# Mutating a minibinder against a DeoR-type protein

The binder covers an exposed strand edge, the helix beside it and several neighbouring loops on its target, a bacterial HTH deoR-type domain-containing protein. The binder's fourth strand pairs with the target strand, and its helix lies alongside.

Target sequence: MLAKQRYTKILELLDKDGIVHTAELVKLMGVSSETIRKDLEYLDSQGRLSRVHGGAVPADSGKPADIPGGYISLQIRNSQNLEQKAAITAKAAGLVSEGQVIALDYGSTSQMMALVLKERFRSLTVVTNSIQNALMLAENPGITIILTGGILNRDEYTLVNEFSSTLESIHIDIMFMTVTGIDPVIGCTDQRLSEIRIQNQMHRSATRTIVLADSTKFGKASLLKICPFEEVDTIVTDSGISPQMESRIRGAGAKLIIA

Starting binder: MKILKVKVNGEEREIPLELIDESEDAPLYRATLPFKNKDGKIGFIEIDVFYTESQKKQAKEVFRVFLNLFKKRGFTLLPESEEKR

Predicted structure:
């Protein structure tokens, strides 16, 4: 296998898995550990990845964020529940009109929403704190992209800020909010304080907040509250929601769309 | 207007920053980045950053990360740089 072919495969695995290990690469590619070490040193020198003990991680990243006990990395989350995310976001796109101002937060469902908006609309303004969402949307020249500023969160490739007046000067028609938990009593919740601040700012600036949540998020509460349940206009979910939870959601007064 | 100079893979880029919020504690600036996509179509990305002299290094890092990912996805920041020699 030529060095160029090895580099391509290493980077593909890194994009897929969020980390590569020298021992696994040796086994996969049938070359010596010294060859893999040199490959990783070269790719590091080119800014394509960062070396760590026994392997490599994406360039300019810290440790992977998928530590046992809670947090699952964005790269791993992007591979989960793809059919549900596609159904939810396709249905949610029906709530959007050409020329609207849309806010997108972070995460894998939000990235799928960015893809759908890119493919289906000719004219939108999209406000997001996600670098990945901005990159996806940039493929459509009819979409004006406002990537909010702030402090870089390398775990999510998001910009978070503690002082944001930018959103106060912008009227948002629809915010599509993603959550790690939603419950009629507790409300919308997530795990990261820095992300919650920007999610709340988008929510307060938006005429409508529409929650995109696969069915596994219902009846759950993460550590941190984003907003009360009654402040959500509409929830879009997949067909896996239980009849009991559907009844609770509708009984609490939210519009519920099952994709 | 301020100019932020950022090195990406040995190439220096100049990022103009427009003041949007004059907060004494955390002035906020906007960069408007014209680009060409893989199909040759032109777009713009607006990136807001907190910028004081004490935050200059952080702002450079944000733009360095963004520009690396931007190039990895096949986008060309405008104006185009000269070809490598």
């Amino acid at each position: 296998m030529l060095a160029k072919q090895r580099y391509t495969k290493i980077l593909e695995l890194l994009d897929k898995d969020g980390i590569v290990h020298t021992a696994e690469l040796v086994k996969l590619m049938g070359v010596s550990s010294e060859t893999i070490r040199k490959d990783l040193e070269y790719l590091d020198s080119q800014g394509r990845l960062s070396r760590v003990h026994g392997g490599a991680v994406p360039a300019d990243s810290g440790k992977p964020a998928d530590i046992p006990g809670g947090y699952i990395s964005l790269q791993i989350r992007n591979s989960q529940n793809l059919e549900q995310k596609a159904a939810i976001t396709a249905k949610a796109a029906g709530l959007v009109s050409e020329g609207q101002v849309i806010a997108l937060d972070y995460g894998s469902t939000s990235q799928m929403m960015a893809l759908v908006l890119k493919e289906r609309f000719r004219s939108l303004t999209v406000v997001t704190n996600s670098i990945q969402n901005a990159l996806m949307l940039a493929e459509n020249p009819g979409i004006t992209i406002i990537l909010t500023g702030g402090i870089l969160n390398r775990d999510e490739y998001t910009l978070v800020n503690e002082f944001s007046s930018t959103l106060e000067s912008i009227h948002i028609d629809i915010m599509f909010m993603t959550v790690t938990g939603i419950d009629p009593v507790i409300g919308c919740t997530d795990q990261r304080l820095s992300e919650i601040r920007i999610q709340n700012q988008m929510h307060r600036s938006a005429t409508r907040t529409i929650v995109l949540a696969d069915s596994t998020k219902f009846g759950k509460a993460s550590l941190l509250k984003i907003c009360p349940f009654e402040e959500v206009d509409t929830i879009v979910t997949d067909s896996g929601i239980s009849p009991q939870m559907e009844s609770r959601i509708r009984g609490a007064g939210a519009k519920l769309i099952i994709a | 207007m301020k100019i932020l100079k950022v090195k990406v893979n040995g190439e220096e880029r100049e990022i103009p920053l427009e003041l949007i919020d004059e907060s004494e504690d955390a002035p906020l600036y906007r960069a408007t980045l014209p680009f060409k996509n893989k199909d040759g179509k032109i777009g713009f990305i607006e990136i807001d950053v907190f910028y004081t002299e004490s935050q200059k290094k952080q702002a450079k890092e944000v733009f360095r990360v963004f520009l690396n990912l931007f190039k990895k996805r096949g986008f060309t920041l405008l104006p185009e740089s000269e070809e490598k020699r």

All structures and changes in binding described here are computed, not measured. Each candidate adds mutations to the running best, initially the starting binder. The binder has 85 residues, so higher residue numbers always belong to the target.

## K72Q and R73H

In the binder helix, Lys72 has no stable target contact, while Arg73 rests on Leu135 and forms a salt bridge with Glu139. With K72Q and R73H in place, the binder is predicted to outperform the running best, and both are kept.

His73 still meets Leu135, Gln72 stays free, and binder Lys38 takes over the salt bridge. That handover may offset the loss of arginine, but the gain cannot be assigned to either mutation.

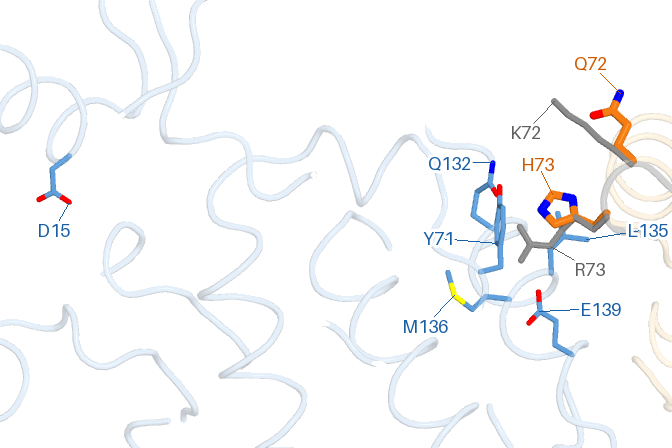
R73H and K72Q near target Leu135 and Glu139, with old side chains gray, new ones orange and target residues blue. In every panel, a dashed line is a polar contact in that particular model; the text goes by what most predictions agree on, which may be fewer bonds.

## F50I

Phe50, on the binder's pairing strand, lies against Gly150, Asn161 and Phe163 in the target loops. The F50I variant's affinity is estimated to be lower than that of the running best, so Phe50 stays.

Ile50 reaches only Gly150. A short, branched side chain probably cannot span these loops as a flat ring does.

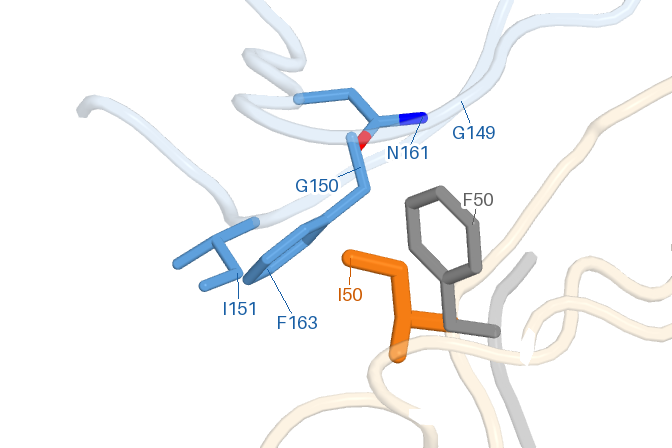
F50I beside target Gly150, Asn161 and Phe163.

## E46L

Binder Glu46 pairs through its backbone with Ile145 and Leu147 and leans on Ile146. If E46L is introduced, the predicted verdict for binding is a large improvement, and this candidate becomes the running best.

Leu46 keeps the same contacts, and binder Phe50 adds Gly149. The likely gain is chemical: a nonpolar side chain now covers Ile146, avoiding the cost of partly shielding a charge from water.

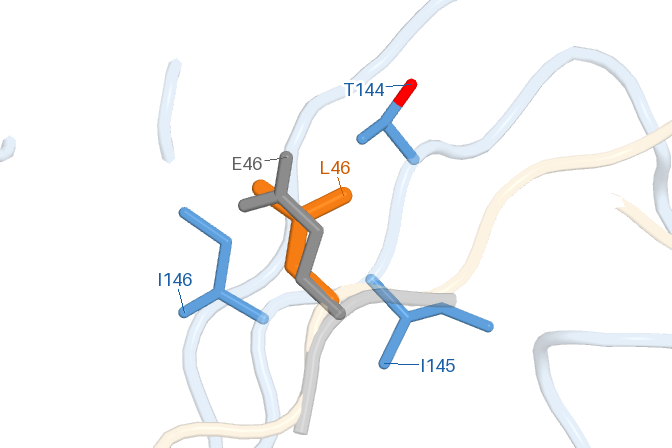
E46L opposite target Thr144, Ile145 and Ile146.

## F35Y, I42A and F44L

In the binder sheet, Phe35 touches Ala138, Ile42 grazes Pro141, and Phe44 makes a backbone hydrogen bond with Ile145. With F35Y, I42A and F44L in place, the modelled binder outperforms the running best, and all three carry forward.

Tyr35 keeps the packing and adds a hydrogen bond to the backbone of Ala138, while positions 42 and 44 behave as before. Elsewhere, binder Asp48 bonds to Thr148 and Phe50 trades Gly149 for Ile151. The tyrosine hydroxyl plausibly contributes, though its effect is not isolated.

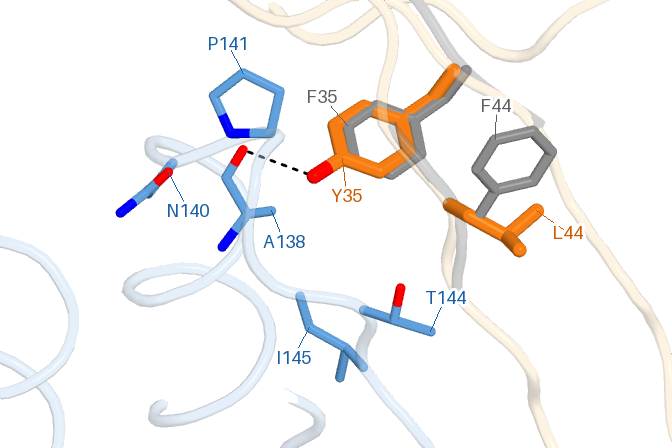
F35Y and F44L near target Ala138, Pro141 and Ile145.

## N37H and Q58I

Asn37, on the binder's third strand, hydrogen-bonds to the backbone of Glu139, and Gln58 in the helix skims Ile151. The affinity of the N37H and Q58I variant is estimated to be lower than that of the running best, so it is dropped.

His37 loses the bond. Ile58 settles on Ile151, but Phe50 leaves that residue and Asp48 loses its bond to Thr148. The new packing may not repay these losses.

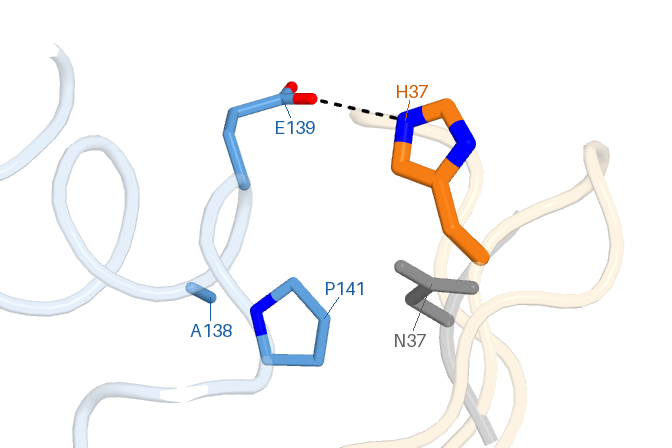
N37H beside target Ala138, Glu139 and Pro141.

## Y35L, L44F and I45A

Binder Tyr35 holds Ala138, while Leu44 and Ile45 meet Ile145 by backbone pairing and packing respectively. If Y35L, L44F and I45A are introduced, the computed verdict is severe impairment, and none is kept.

Leu35 loses steady contact, Phe44 loses the backbone bond, and Ala45 hardly reaches Ile145. This end of the interface probably loosens as neighbouring supports go together.

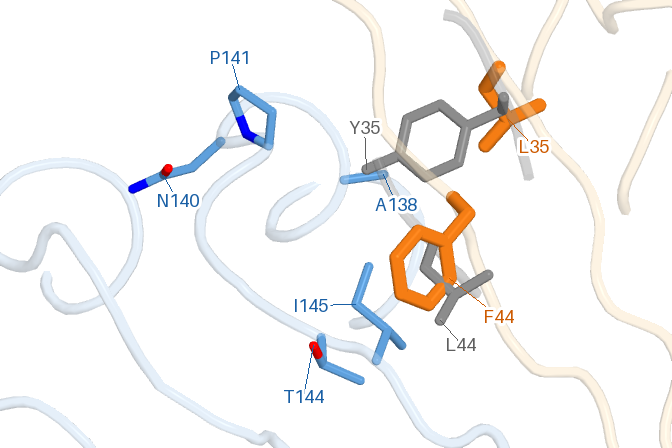
Y35L and L44F near target Ala138, Thr144 and Ile145.

## I45A, Q58N and E61S

Binder Ile45 sits on Ile145. In the helix, Gln58 brushes Ile151, and Glu61 touches Leu152 and forms a salt bridge with Arg154. With I45A, Q58N and E61S in place, the binder is expected to roughly match the running best, which stands.

Ala45 and Ser61 retain only faint contacts, but Asn58 hydrogen-bonds to the backbones of Gly150 and Leu152. Gains and losses may cancel.

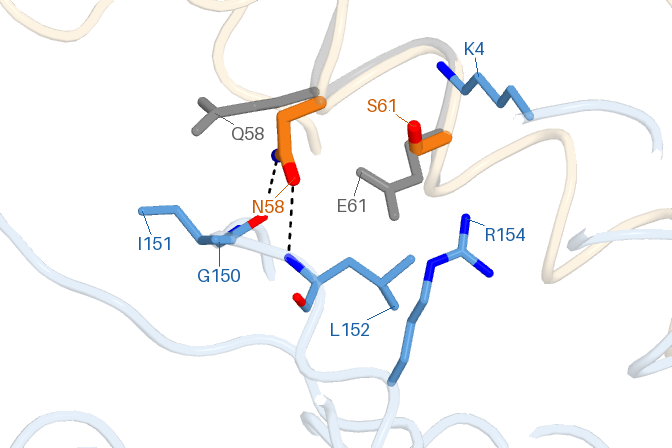
E61S and Q58N near target Gly150, Leu152 and Arg154, with the old binder laid onto the new pose.

## Y35N, I47T and E61W

Binder Tyr35 engages Ala138, Ile47 on the pairing strand covers Leu147, and Glu61 meets Leu152 and Arg154. Affinity after Y35N, I47T and E61W is estimated to be far below that of the running best, and the candidate is discarded.

The binder cannot be placed reliably, so contacts offer no explanation. Making two packing residues more polar while removing a salt bridge may simply cost too much.

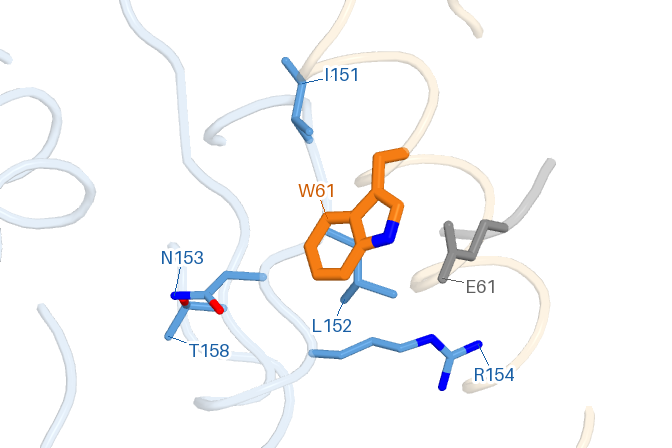
E61W near target Leu152 and Arg154, with the variant laid onto the earlier design's pose.

## K38H, V62L and F70L

Binder loop residue Lys38 now only grazes Glu139. In the helix, Val62 contacts Leu152 and Leu159, and Phe70 contacts Leu135. If K38H, V62L and F70L are introduced, the prediction is essentially no change, and the running best stays.

Leu62 keeps both partners, His38 has none, and Leu70 scarcely reaches Leu135. Phe50 gains a backbone bond with Gly150. Both helix swaps preserve nonpolar character, which may explain the tolerance.

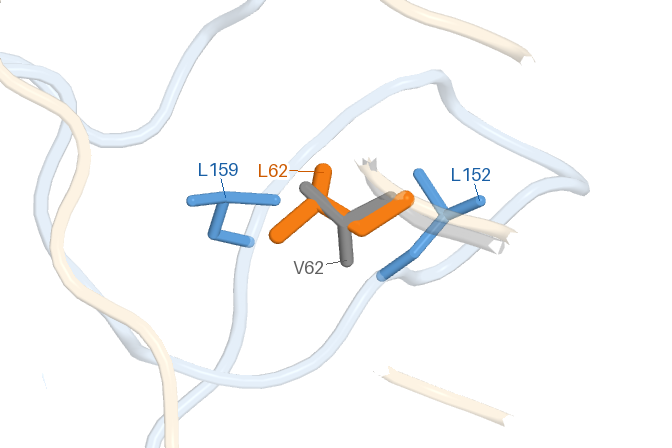
V62L against target Leu152 and Leu159, with the old binder laid onto the new pose.

## Y35L, E61K and L67S

Binder Tyr35 bonds to Ala138 and Glu61 pairs with Arg154, whereas helix residue Leu67 has no lasting target contact. With Y35L, E61K and L67S in place, the binder is predicted to underperform the running best by a wide margin and is set aside.

Leu35 only skims Ala138, Lys61 puts a positive charge near Arg154, and binder Leu69 leaves Leu135. Repulsion and loss of the ring are both plausible causes.

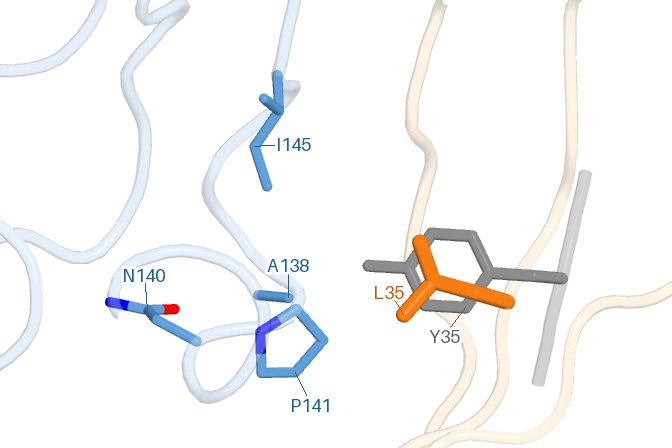
Y35L near target Ala138, Pro141 and Ile145.

## F70Y

Phe70 in the binder helix rests on Leu135. The F70Y variant's affinity is estimated to be much lower than that of the running best, so Phe70 remains.

Tyr70 nearly loses Leu135, and the disturbance spreads: binder Phe66 leaves Leu147, Phe50 leaves Ile151, and Asp48 loses its bond to Thr148. Since leucine is tolerated here in an earlier candidate, the likely problem is fitting an extra hydroxyl into nonpolar surroundings.

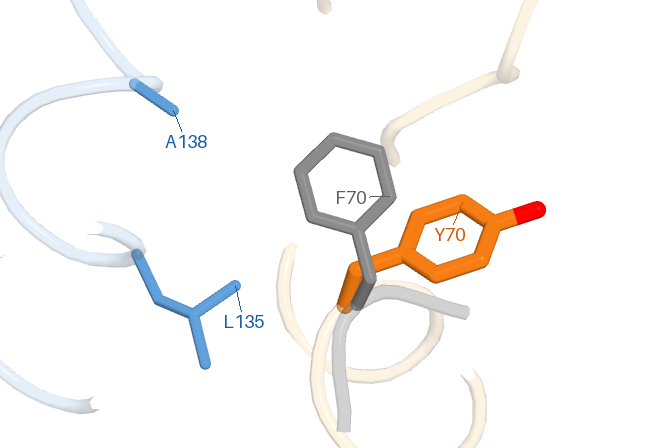
F70Y beside target Leu135 and Ala138.

## Y35W, D48N and E61S

Binder Tyr35 bonds to Ala138, Asp48 to Leu147 and Thr148, and Glu61 pairs with Arg154. If Y35W, D48N and E61S are introduced, the modelled verdict is a large impairment, and none is adopted.

Trp35 covers Ala138 and Pro141 without the hydrogen bond, Asn48 loses the Thr148 bond, and Ser61 replaces the salt bridge with a hydrogen bond. The binder shifts, and its Asn37 releases Glu139. Tryptophan's bulk could drive the movement, but the three effects are not separable.

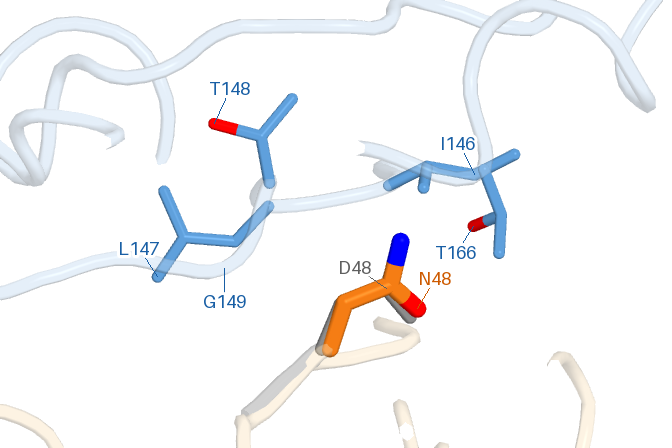
D48N near target Leu147 and Thr148, with the old binder laid onto the new pose.

## N37S, L44M and I47T

Binder Asn37 and Leu44 bond to the backbones of Glu139 and Ile145 respectively, and Ile47 lies on Leu147. With N37S, L44M and I47T in place, the binder is computed to fall far short of the running best and is dropped.

The pose moves and Ser37 loses the bond, although Met44 and Thr47 keep their partners. A polar threonine against Leu147 is a reasonable suspect, as both candidates carrying it fare badly, but neither tests it alone.

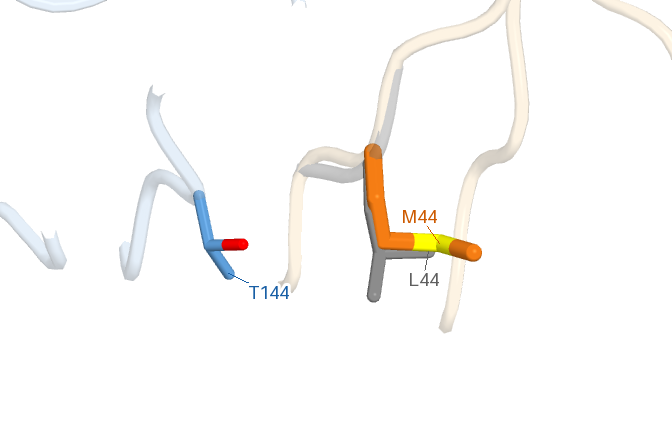
L44M beside target Thr144.

## N37D and F50Y

Binder Asn37 bonds to Glu139, and Phe50 spans Gly150, Ile151, Asn161 and Phe163. The affinity of the N37D and F50Y variant is estimated to be close to that of the running best, which is retained.

Tyr50 preserves the ring's contacts, suggesting that either aromatic fits. Asp37 gives up the bond and rests on Pro141, so that bond appears dispensable here.

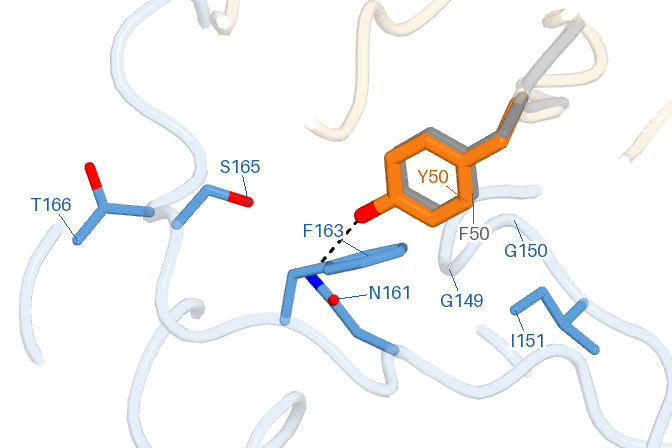
F50Y among target Gly150, Ile151, Asn161 and Phe163.

## D25Y

Asp25, in a binder loop, makes glancing contact with Phe163. If D25Y is introduced, the expected verdict is little or no change, and the mutation is not kept.

Tyr25 lies against Ile151 and Phe163, but binder Ala26 loses Phe163 and Asp48 loses Thr148. The ring seems to trade one set of contacts for another.

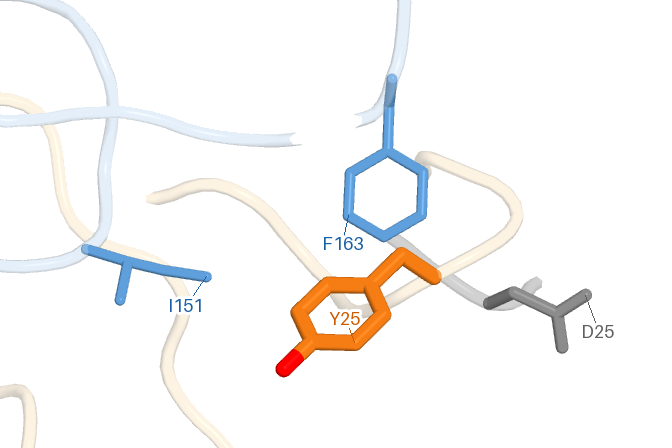
D25Y near target Ile151 and Phe163.

## L46Y

Binder Leu46 covers Ile146 and pairs with Ile145 and Leu147. With L46Y in place, the binder is predicted to be about level with the running best, so leucine stays.

Tyr46 keeps these contacts and adds Thr144. Covering Ile146 with an uncharged side chain appears to be enough.

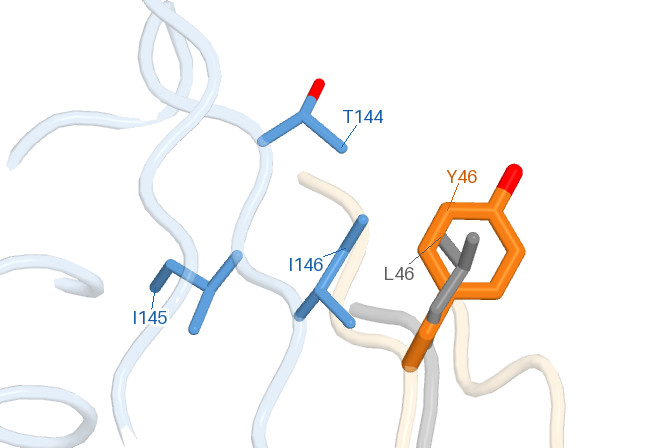
L46Y opposite target Thr144, Ile145 and Ile146.

## D48Y

Binder Asp48 pairs with the Leu147 backbone and both touches and hydrogen-bonds to Thr148. The D48Y variant's affinity is estimated to be lower than that of the running best, so Asp48 is retained.

Tyr48 reaches Ile146, Thr166 and Ile170 and adds a backbone bond with Gly149, but leaves Thr148, while Phe50 loses Ile151. A small polar residue may suit this spot better, though the contacts alone do not explain the result.

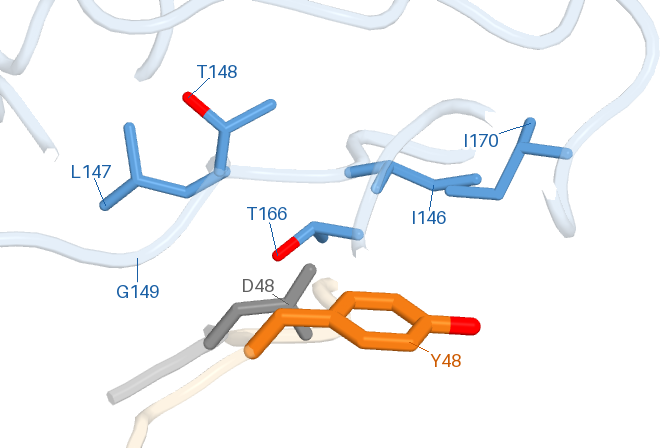
D48Y among target Ile146, Thr148, Thr166 and Ile170.

## The final design

The overall best carries F35Y, I42A, F44L, E46L, K72Q and R73H. It is predicted to bind far better than the starting binder, and its interface is modelled with confidence.

Final sequence: MKILKVKVNGEEREIPLELIDESEDAPLYRATLPYKNKDGKAGLILIDVFYTESQKKQAKEVFRVFLNLFKQHGFTLLPESEEKR

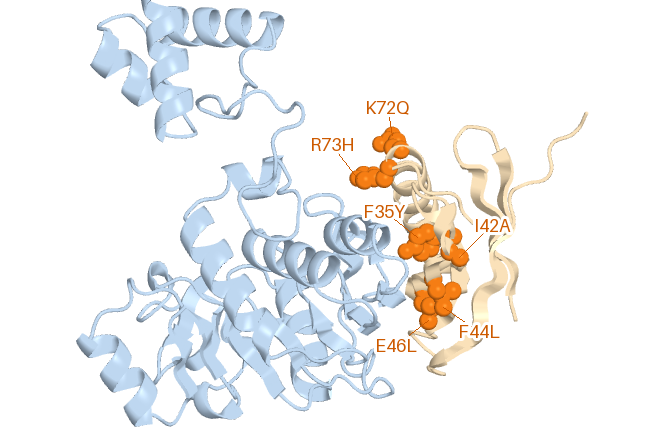
The final complex, with the target pale blue, the binder pale orange and side chains that differ from the start as orange spheres.

## What this target wants

The predictions favor a binder strand that pairs with target Ile145 and Leu147 through positions 44, 46 and 48. The clearest gain comes from replacing glutamate at 46 with leucine over Ile146, and tyrosine serves about as well. Position 50 favors an aromatic ring across the target loops, and position 48 favors aspartate over tyrosine beside Thr148.

Combined mutations give less direct support for tyrosine at 35 against Ala138 and a nonpolar residue at 47 against Leu147. In the binder helix, the best design keeps hydrophobic side chains at 62, 65, 66, 69 and 70 over the patch around Leu135, Leu147, Leu152 and Leu159.

The predictions argue against a hydroxyl on the ring at 70 and, more tentatively, against threonine at 47 or a positive charge at 61 facing Arg154. They favor matching the local chemistry over adding bulk: tyrosines at 25, 46 and 48 all reach more of the target without improving predicted binding.